The target is an Lrp/AsnC family transcriptional regulator from the Stenosarchaea group, possibly a single domain of it.

Target sequence: MTVAYVLCVVSSGTEKETLDKLSQYDGVTDSFIVYGEYDIVLKIEVDSTDELRKFMTDVVRNIPAIERTTTLITI

Starting nanobody, numbered sequentially along the chain: EVQLVESGGGLVQAGGSLRLSCAASGFTSEIFMTTWYRQAPGKEREWVAAILSNGGIMYADSVKGRFTISRDNSKNTVYLQMNSLKPEDTAVYYCNVLERIGEGHLNAYWGQGTQVTVSS

Modelled complex:
Amino acid sequence: MTVAYVLCVVSSGTEKETLDKLSQYDGVTDSFIVYGEYDIVLKIEVDSTDELRKFMTDVVRNIPAIERTTTLITI
Amino acid sequence: EVQLVESGGGLVQAGGSLRLSCAASGFTSEIFMTTWYRQAPGKEREWVAAILSNGGIMYADSVKGRFTISRDNSKNTVYLQMNSLKPEDTAVYYCNVLERIGEGHLNAYWGQGTQVTVSS
Repeated sequence: MTVAYVLCVVSSGTEKETLDKLSQYDGVTDSFIVYGEYDIVLKIEVDSTDELRKFMTDVVRNIPAIERTTTLITI
Repeated sequence: EVQLVESGGGLVQAGGSLRLSCAASGFTSEIFMTTWYRQAPGKEREWVAAILSNGGIMYADSVKGRFTISRDNSKNTVYLQMNSLKPEDTAVYYCNVLERIGEGHLNAYWGQGTQVTVSS
């Protein structure tokens, strides 16, 4: 079990749409709109770091509105 | 008014230790996550360590085994114990707080930063 938090910066005005898309994936167990800096925080729970990498490449990188991400993996 | 005040920075020789503090005040809601970031001159700001309200802890690979994040809830303060310091740890260290303000909503706050300088 790998638990990670992904902090996303997205294109202006796309915050809710992007969060709604991301929230549909099974590994996303929580999602947050952030005010101030960053736009979205995701809580990701997956079986392994390999599955986390696959989620990042197959889902997150295929959403053009997501401009930058920072991934924090819990210990 | 919400305030985050970093302290504990200074000049230290390589191999030395420093303890940074992030004192939070004025928050009326749960602090969901506190993260230490650092920014060296000419570089992008990078995360270092984070602690969650539930006690979960995260470290960047570059600091694992050398840095320890902890929290004292009675003082509403998060600490970063930095051991075995290297010149490449030289940076301004910033504390970031994500405050939970409702279901699915967080506010982000930043401190002013504290300088850490590690001489060789």

Every structure and outcome here is a computed prediction, with no experimental confirmation.

The first design is I57→V/L106→F. In CDR2, I57 packs on target I75 and shares a backbone hydrogen bond with it. In CDR3, L106 rests on target F32, V34 and V41, while its backbone pairs with target I33 and Y35. With these replacements, predicted binding gets much worse. No reliable pose emerges. A rigid ring at 106 may crowd the paired strands, though the valine could also contribute.

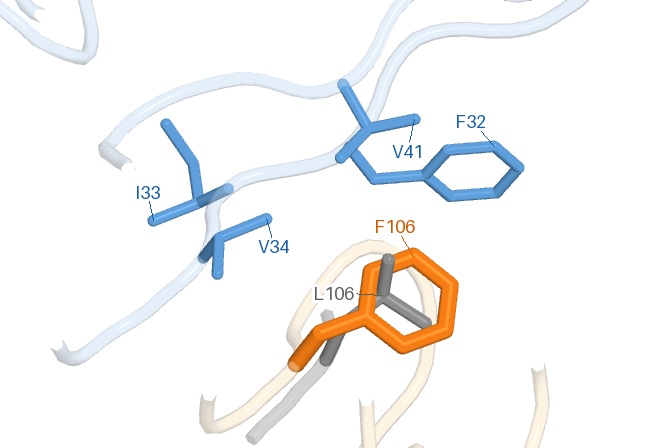
L106→F beside target F32, I33, V34 and V41, with the old side chain gray, the new one orange and target residues blue. The close-ups each come from a single predicted structure, whose polar contacts are dashed; the discussion ignores those that don't recur across predictions.

Next is G104→N/H105→E, in CDR3. G104 bonds to the backbone of target I33, and H105 lies against target I33 and Y35, hydrogen bonding to the tyrosine. If you make both replacements, predicted binding goes up, and this becomes the running best. N104 keeps the backbone pairing and adds a hydrogen bond to the backbone of target S31, while E105 retains the hold on Y35. The extra anchor plausibly helps, but the two effects cannot be separated.

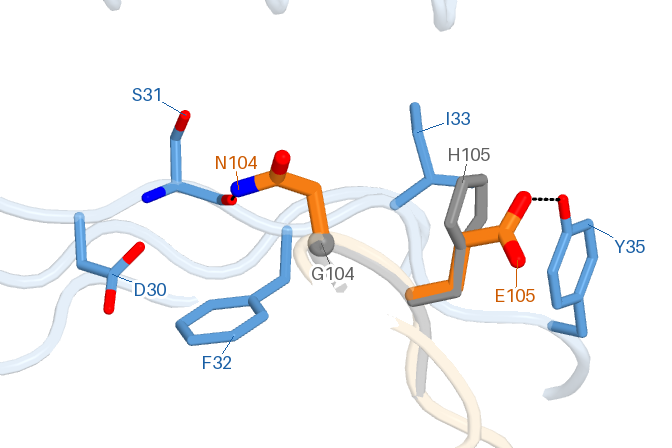
G104→N/H105→E near target S31, I33 and Y35.

I57→L/N107→D changes the residue against target I75 and a CDR3 residue that only grazes target Y35. The prediction: essentially no change in binding, so the running best stands. L57 reproduces the isoleucine's contacts and D107 remains peripheral, which probably explains the tolerance.

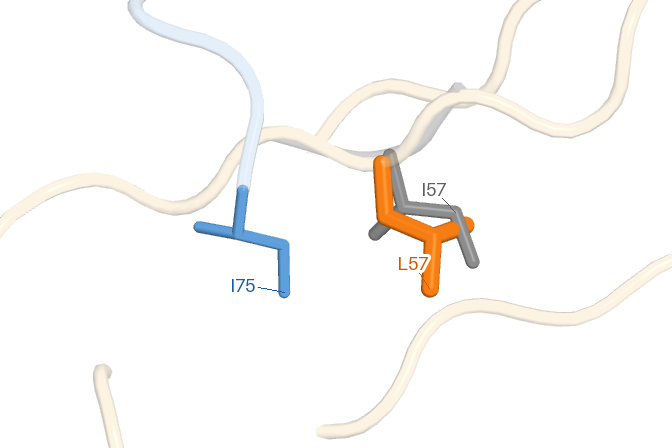
I57→L beside target I75.

In L52→I/A108→H, the original CDR2 leucine touches target Y5, and the CDR3 alanine bonds to the backbone of target Y35. This variant loses predicted affinity and is set aside. I52 still meets Y5. H108 adds packing on target V34 and E37 and a bond to the E37 backbone, but framework Y37 stops packing on target Y38. The added contacts do not explain the decline.

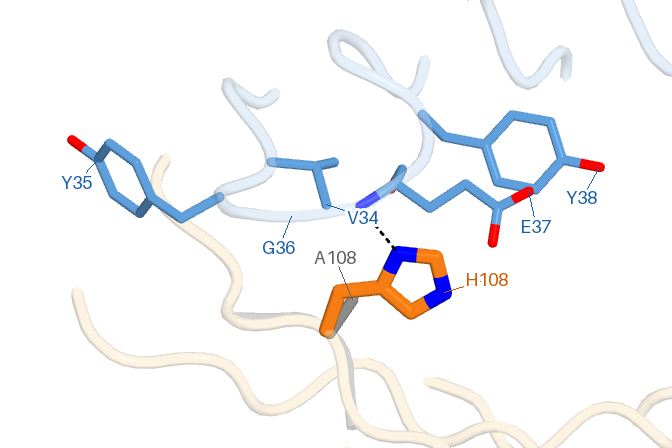
A108→H beside target V34, Y35 and E37.

L106→A/A108→E acts on the leucine covering target F32, V34 and V41 and the alanine paired with target Y35. Grafting it onto the running best improves the modelled grip, and both replacements carry forward. A106 keeps its backbone bonds but packs only on F32. E108 lies against target G36 and hydrogen bonds to the backbone of target E37 and Y38, while binder R100 gains a salt bridge to target D30. A carboxylate suits a loop's exposed backbone amides, which may outweigh the loss of binder Y37's contacts with target Y38 and of N104's bond to target S31.

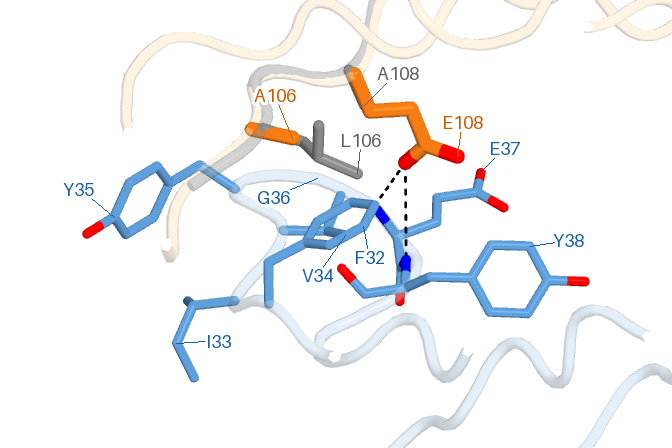
L106→A/A108→E along target F32 to Y38.

M58→L/L98→F follows. M58, in CDR2, spans target Y5, L72, I73 and T74, whereas L98, in CDR3, scarcely reaches target V34 and V41. The computed result is an improvement, giving a new running best. F98 packs on target L7, V34 and V41, plausibly filling hydrophobic space vacated by L106, and L58 keeps Y5, L72 and I73. Binder W47, Y59 and K64 gain contacts with target I73, T74 and I75 respectively, while I57 lets go of I75 and binder F32 leaves target Y5. Either replacement could drive the gain.

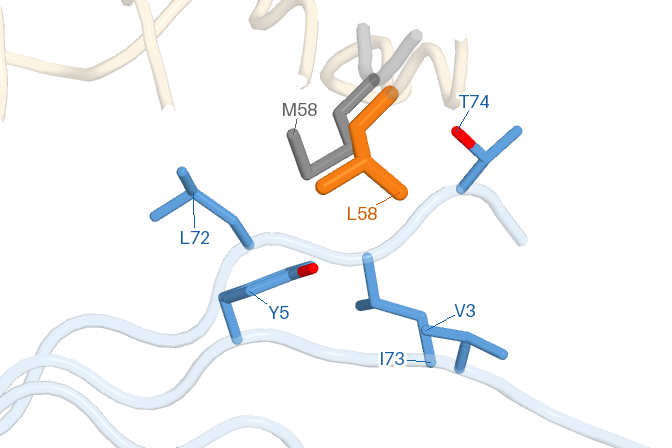
M58→L among target Y5, L72, I73 and T74.

E105→I/N107→W involves two neighbors of target Y35: E105 packs on it and accepts a hydrogen bond, while N107 brushes past. When it comes to this pair, predicted binding gets much worse. Both new side chains pack on the tyrosine, but the hydrogen bond disappears and binder I101 loses its own contact there. Hydrophobic bulk seems a poor substitute for a polar partner.

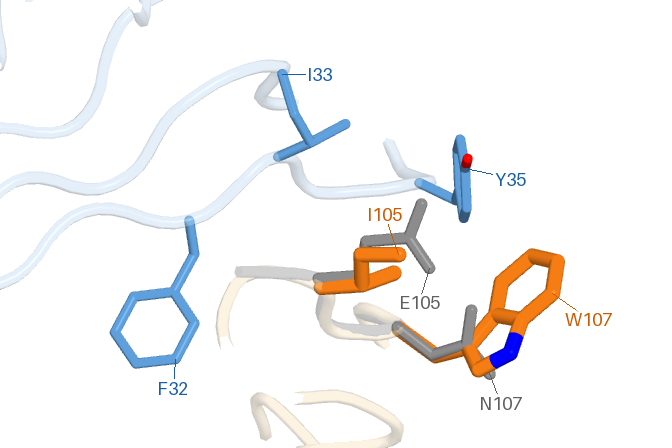
E105→I/N107→W around target Y35.

The next design is F98→L/A106→K. F98 covers target L7, V34 and V41, and A106 pairs with the backbone of target I33 and Y35. If you make these replacements, predicted binding falls sharply, leaving no trustworthy pose. Leucine served at 98 in earlier designs, so suspicion falls more on the lysine, whose charge would face a hydrophobic patch.

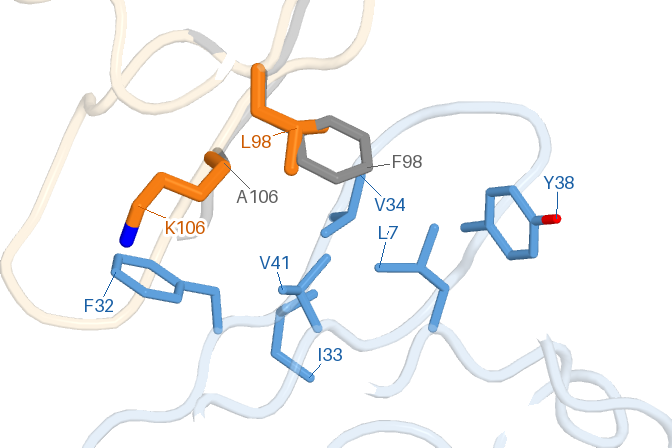
F98→L/A106→K laid onto the earlier pose, near target L7, F32, V34 and V41.

Y59→H/A106→N alters a CDR2 residue whose backbone bonds to target T74, along with the alanine paired with target I33 and Y35. The prediction: a far worse binder, with no dependable placement on the target. Burying an amide at 106 without hydrogen-bond partners could be costly, although the histidine's share is unknown.

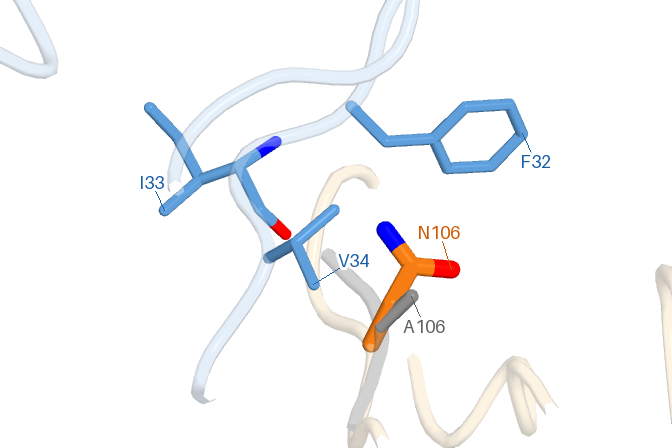
A106→N laid onto the earlier pose, beside target F32, I33 and V34.

In L52→I/E108→R, the leucine touches target Y5, and the glutamate engages target Y35 and the G36 to Y38 loop. The variant loses much of its predicted affinity, and its pose is uncertain. Arginine cannot accept hydrogen bonds from backbone amides as glutamate can, which may matter despite the acidic target E37 nearby. I52 has now appeared in two weaker designs and may also be at fault.

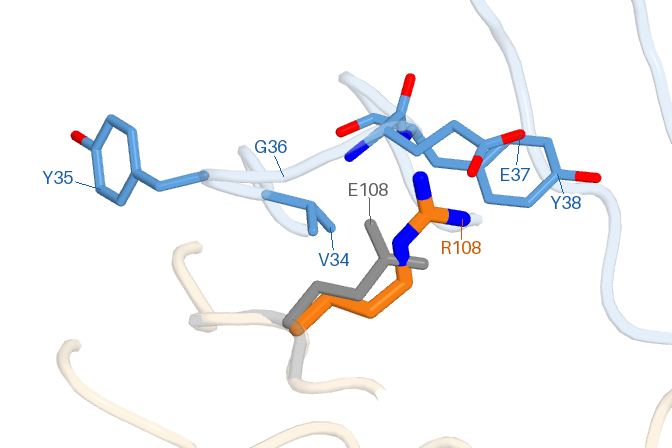
E108→R laid onto the earlier pose, beside target Y35 to Y38.

L58→V/N104→I changes the leucine on target Y5, L72 and I73, and the asparagine that, in the running best, bonds to the backbone of target S31 and I33. Grafting it on greatly loosens the modelled grip. V58 trades Y5 for target T74, and the contacts of binder W47, Y59 and K64 with target I73 to I75 vanish. I104 reaches target L19 but gives up the S31 bond. Branching close to the backbone at 58 may unsettle that end of the interface.

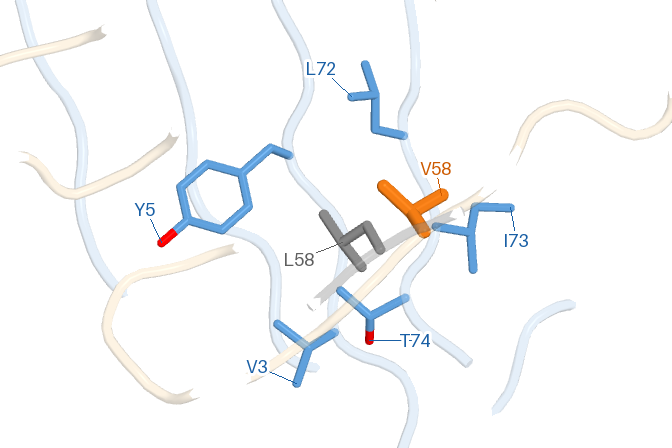
L58→V near target Y5, L72, I73 and T74.

Next comes M33→W/R100→F. M33, in CDR1, rests on target Y5, while R100, in CDR3, packs on target F32 and forms the salt bridge with target D30. The computed result is a large regression from the running best. W33 spreads over target Y5, L7, V41 and L72, and F100 keeps F32 but cannot pair with D30. Binder W47 loses target I73, and Y59 loses target T74. The tryptophan may wedge the surfaces apart, or the missing charge pair may dominate.

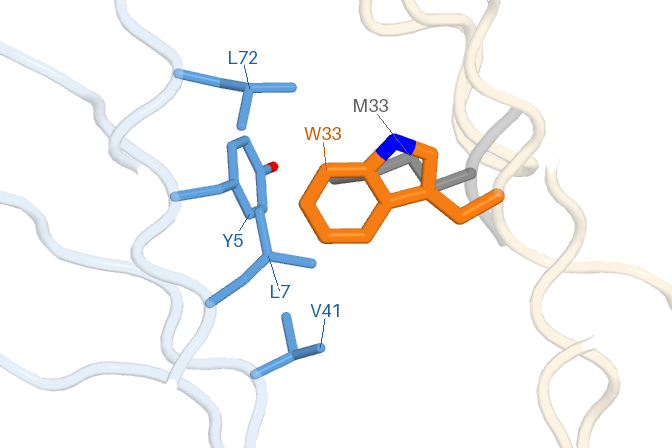
M33→W among target Y5, L7, V41 and L72.

A106→L/E108→A restores two starting residues, replacing the alanine paired with target I33 and Y35 and the glutamate on the target's G36 to Y38 loop. Here, predicted binding gets worse. L106 regains target F32, V34 and V41, but A108 keeps only its backbone bond to Y35. Some starting contacts return, including binder Y37 with target Y38, while M33 leaves target Y5 and L58 leaves target I73. This supports A106 and E108 as a pair, without showing which matters more.

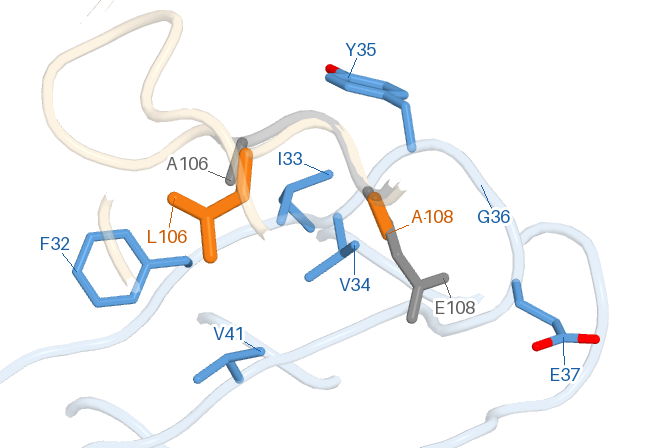
A106→L/E108→A near target F32, V34, Y35, E37 and V41.

N104→V/E105→A replaces the side chains that hydrogen bond to target S31 and Y35. If you make this change, predicted binding goes down. V104 holds only the backbone pairing with target I33, and A105 makes just glancing contact. The paired strands apparently benefit from polar side-chain support.

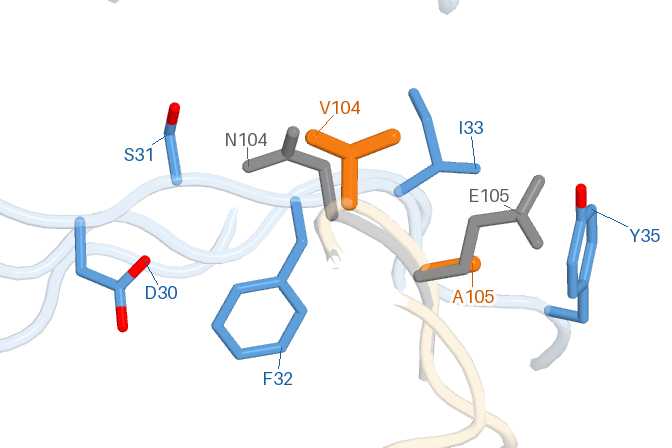
N104→V/E105→A near target S31, I33 and Y35.

F98→L/E108→S shrinks both the ring on target L7, V34 and V41 and the glutamate reaching the backbone of target E37 and Y38. The prediction: a much worse binder, without a credible pose. With only alanine at 106, leucine probably leaves the hydrophobic patch underfilled, and serine may be too short to hold the loop.

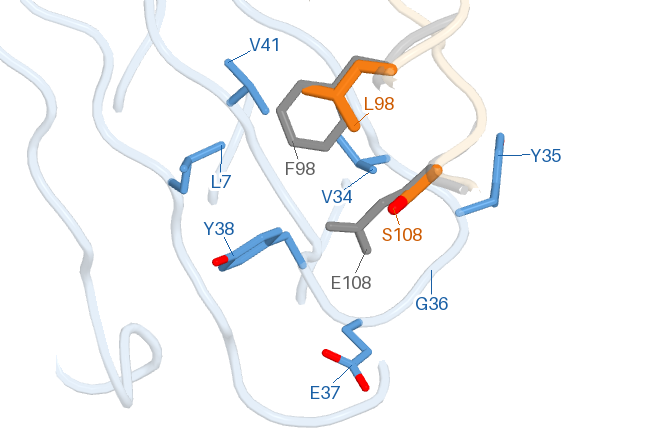
F98→L/E108→S near target L7, V34, E37, Y38 and V41.

In F32→L/L58→I, the binder's CDR1 phenylalanine touches the target's own F32, and L58 sits on target Y5, L72 and I73. This variant suffers a large loss of predicted affinity. L32 retains its contact, but I58 trades Y5 for target T74, and binder W47, Y59 and K64 again lose their hold on target I73 to I75. The resemblance to V58 suggests that side-chain shape matters at 58, since isoleucine and leucine are the same size.

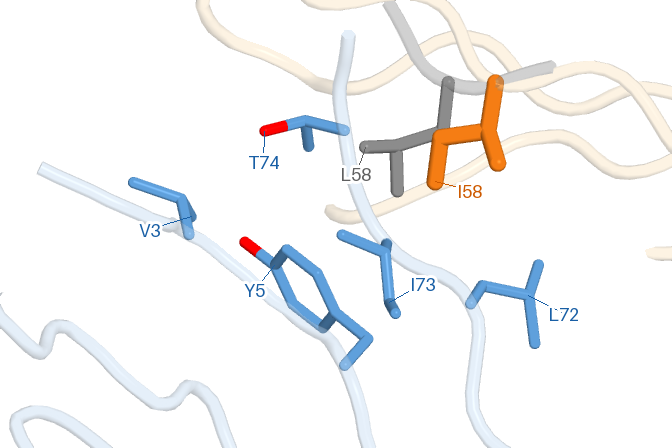
L58→I near target Y5, L72, I73 and T74.

Y59→S/A106→N revisits the residues whose backbones bond to target T74 and to target I33 and Y35, respectively. Grafting it onto the running best severely loosens the modelled grip, and no convincing pose is found. N106 recurs in this outcome, consistent with an aversion to polar groups there, but both designs carrying it also remove Y59.

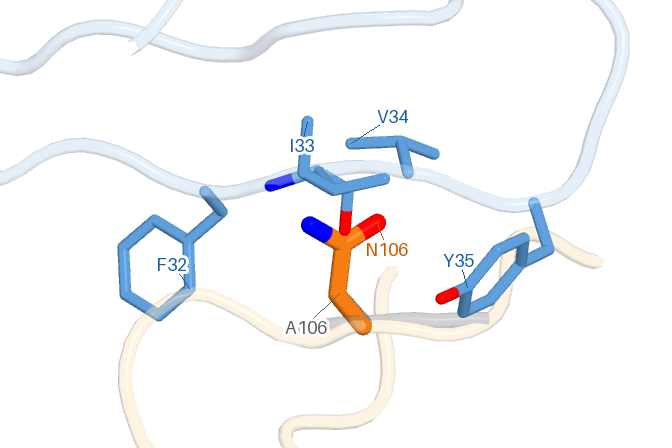
A106→N laid onto the earlier pose, beside target F32 to Y35.

N107→E/E108→S moves the carboxylate one position back, from the residue that binds the target's G36 to Y38 loop to one that skims target Y35. The computed result is a steep regression, with the pose unresolved. An acid was tolerated at 107 earlier, so losing E108 is the likelier cause. Neighboring side chains on a strand point in opposite directions, making E107 an unlikely stand-in.

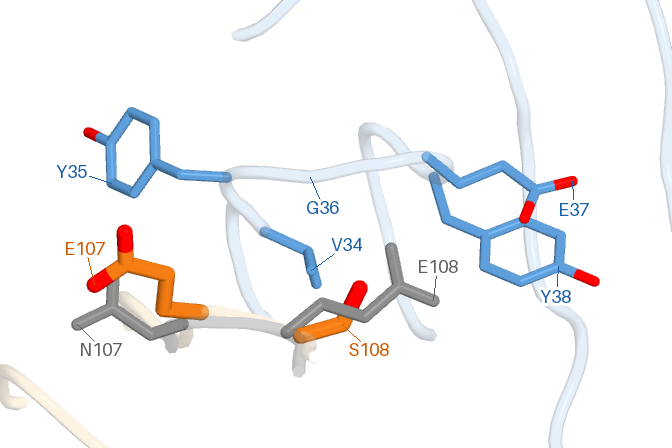
N107→E/E108→S along target V34 to Y38.

F32→R/N104→Q replaces the CDR1 ring against target F32 and the asparagine bonded to target S31 and I33. With this pair, predicted binding stays about where it was, and the running best is kept. R32 still packs on target F32 and adds a salt bridge to target D30. Q104 keeps the I33 pairing but exchanges the S31 bond for packing on target F32, which binder F98 and A106 now also touch and R100 leaves. Gains and losses seem to cancel.

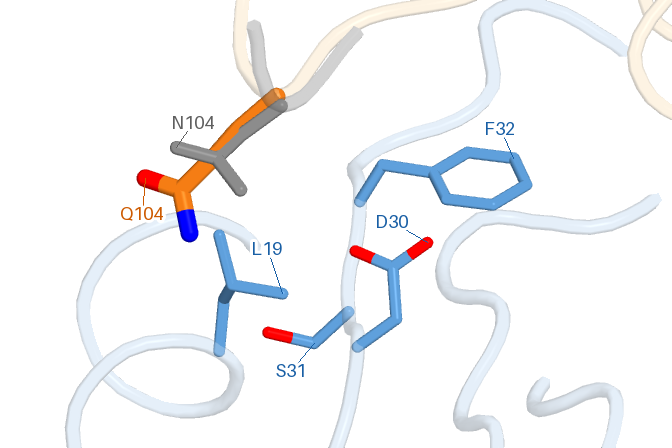
N104→Q near target D30, S31 and F32.

The best design overall carries M58→L/L98→F/G104→N/H105→E/L106→A/A108→E. It is predicted to bind far better than the starting nanobody, with a confidently modelled interface.

Its sequence: EVQLVESGGGLVQAGGSLRLSCAASGFTSEIFMTTWYRQAPGKEREWVAAILSNGGILYADSVKGRFTISRDNSKNTVYLQMNSLKPEDTAVYYCNVFERIGENEANEYWGQGTQVTVSS

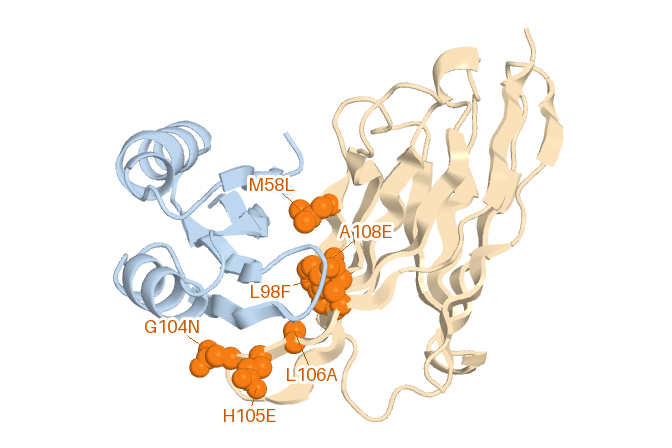
The whole final complex, with the target pale blue, the binder pale orange and side chains that differ from the start as orange spheres.

The predictions favor a CDR3 whose backbone, at 104, 106 and 108, pairs with target I33 and Y35. Around that pairing they favor polar side chains: an amide at 104 near target S31, glutamate at 105 for target Y35, glutamate at 108 for the backbone of target E37 and Y38, and arginine at 100 for target D30. Framework R45 adds a salt bridge to target E37. The hydrophobic patch of target L7, V34 and V41 is best served by phenylalanine at 98 with a small alanine at 106. Toward target Y5, L72 and I73, leucine at 58 is preferred, supported by M33, L52 and W47. Positions 32, 57 and 107 appear to allow some variation.

The predictions disfavor aromatic, charged or polar side chains at 106, valine or isoleucine at 58, loss of the glutamate at 108, and nonpolar replacements at 104 and 105. Tryptophan at 33 or 107 also accompanies much weaker predicted binding despite adding contact. Because every design changes two residues, these preferences are firmest where the same pattern recurs with different partners.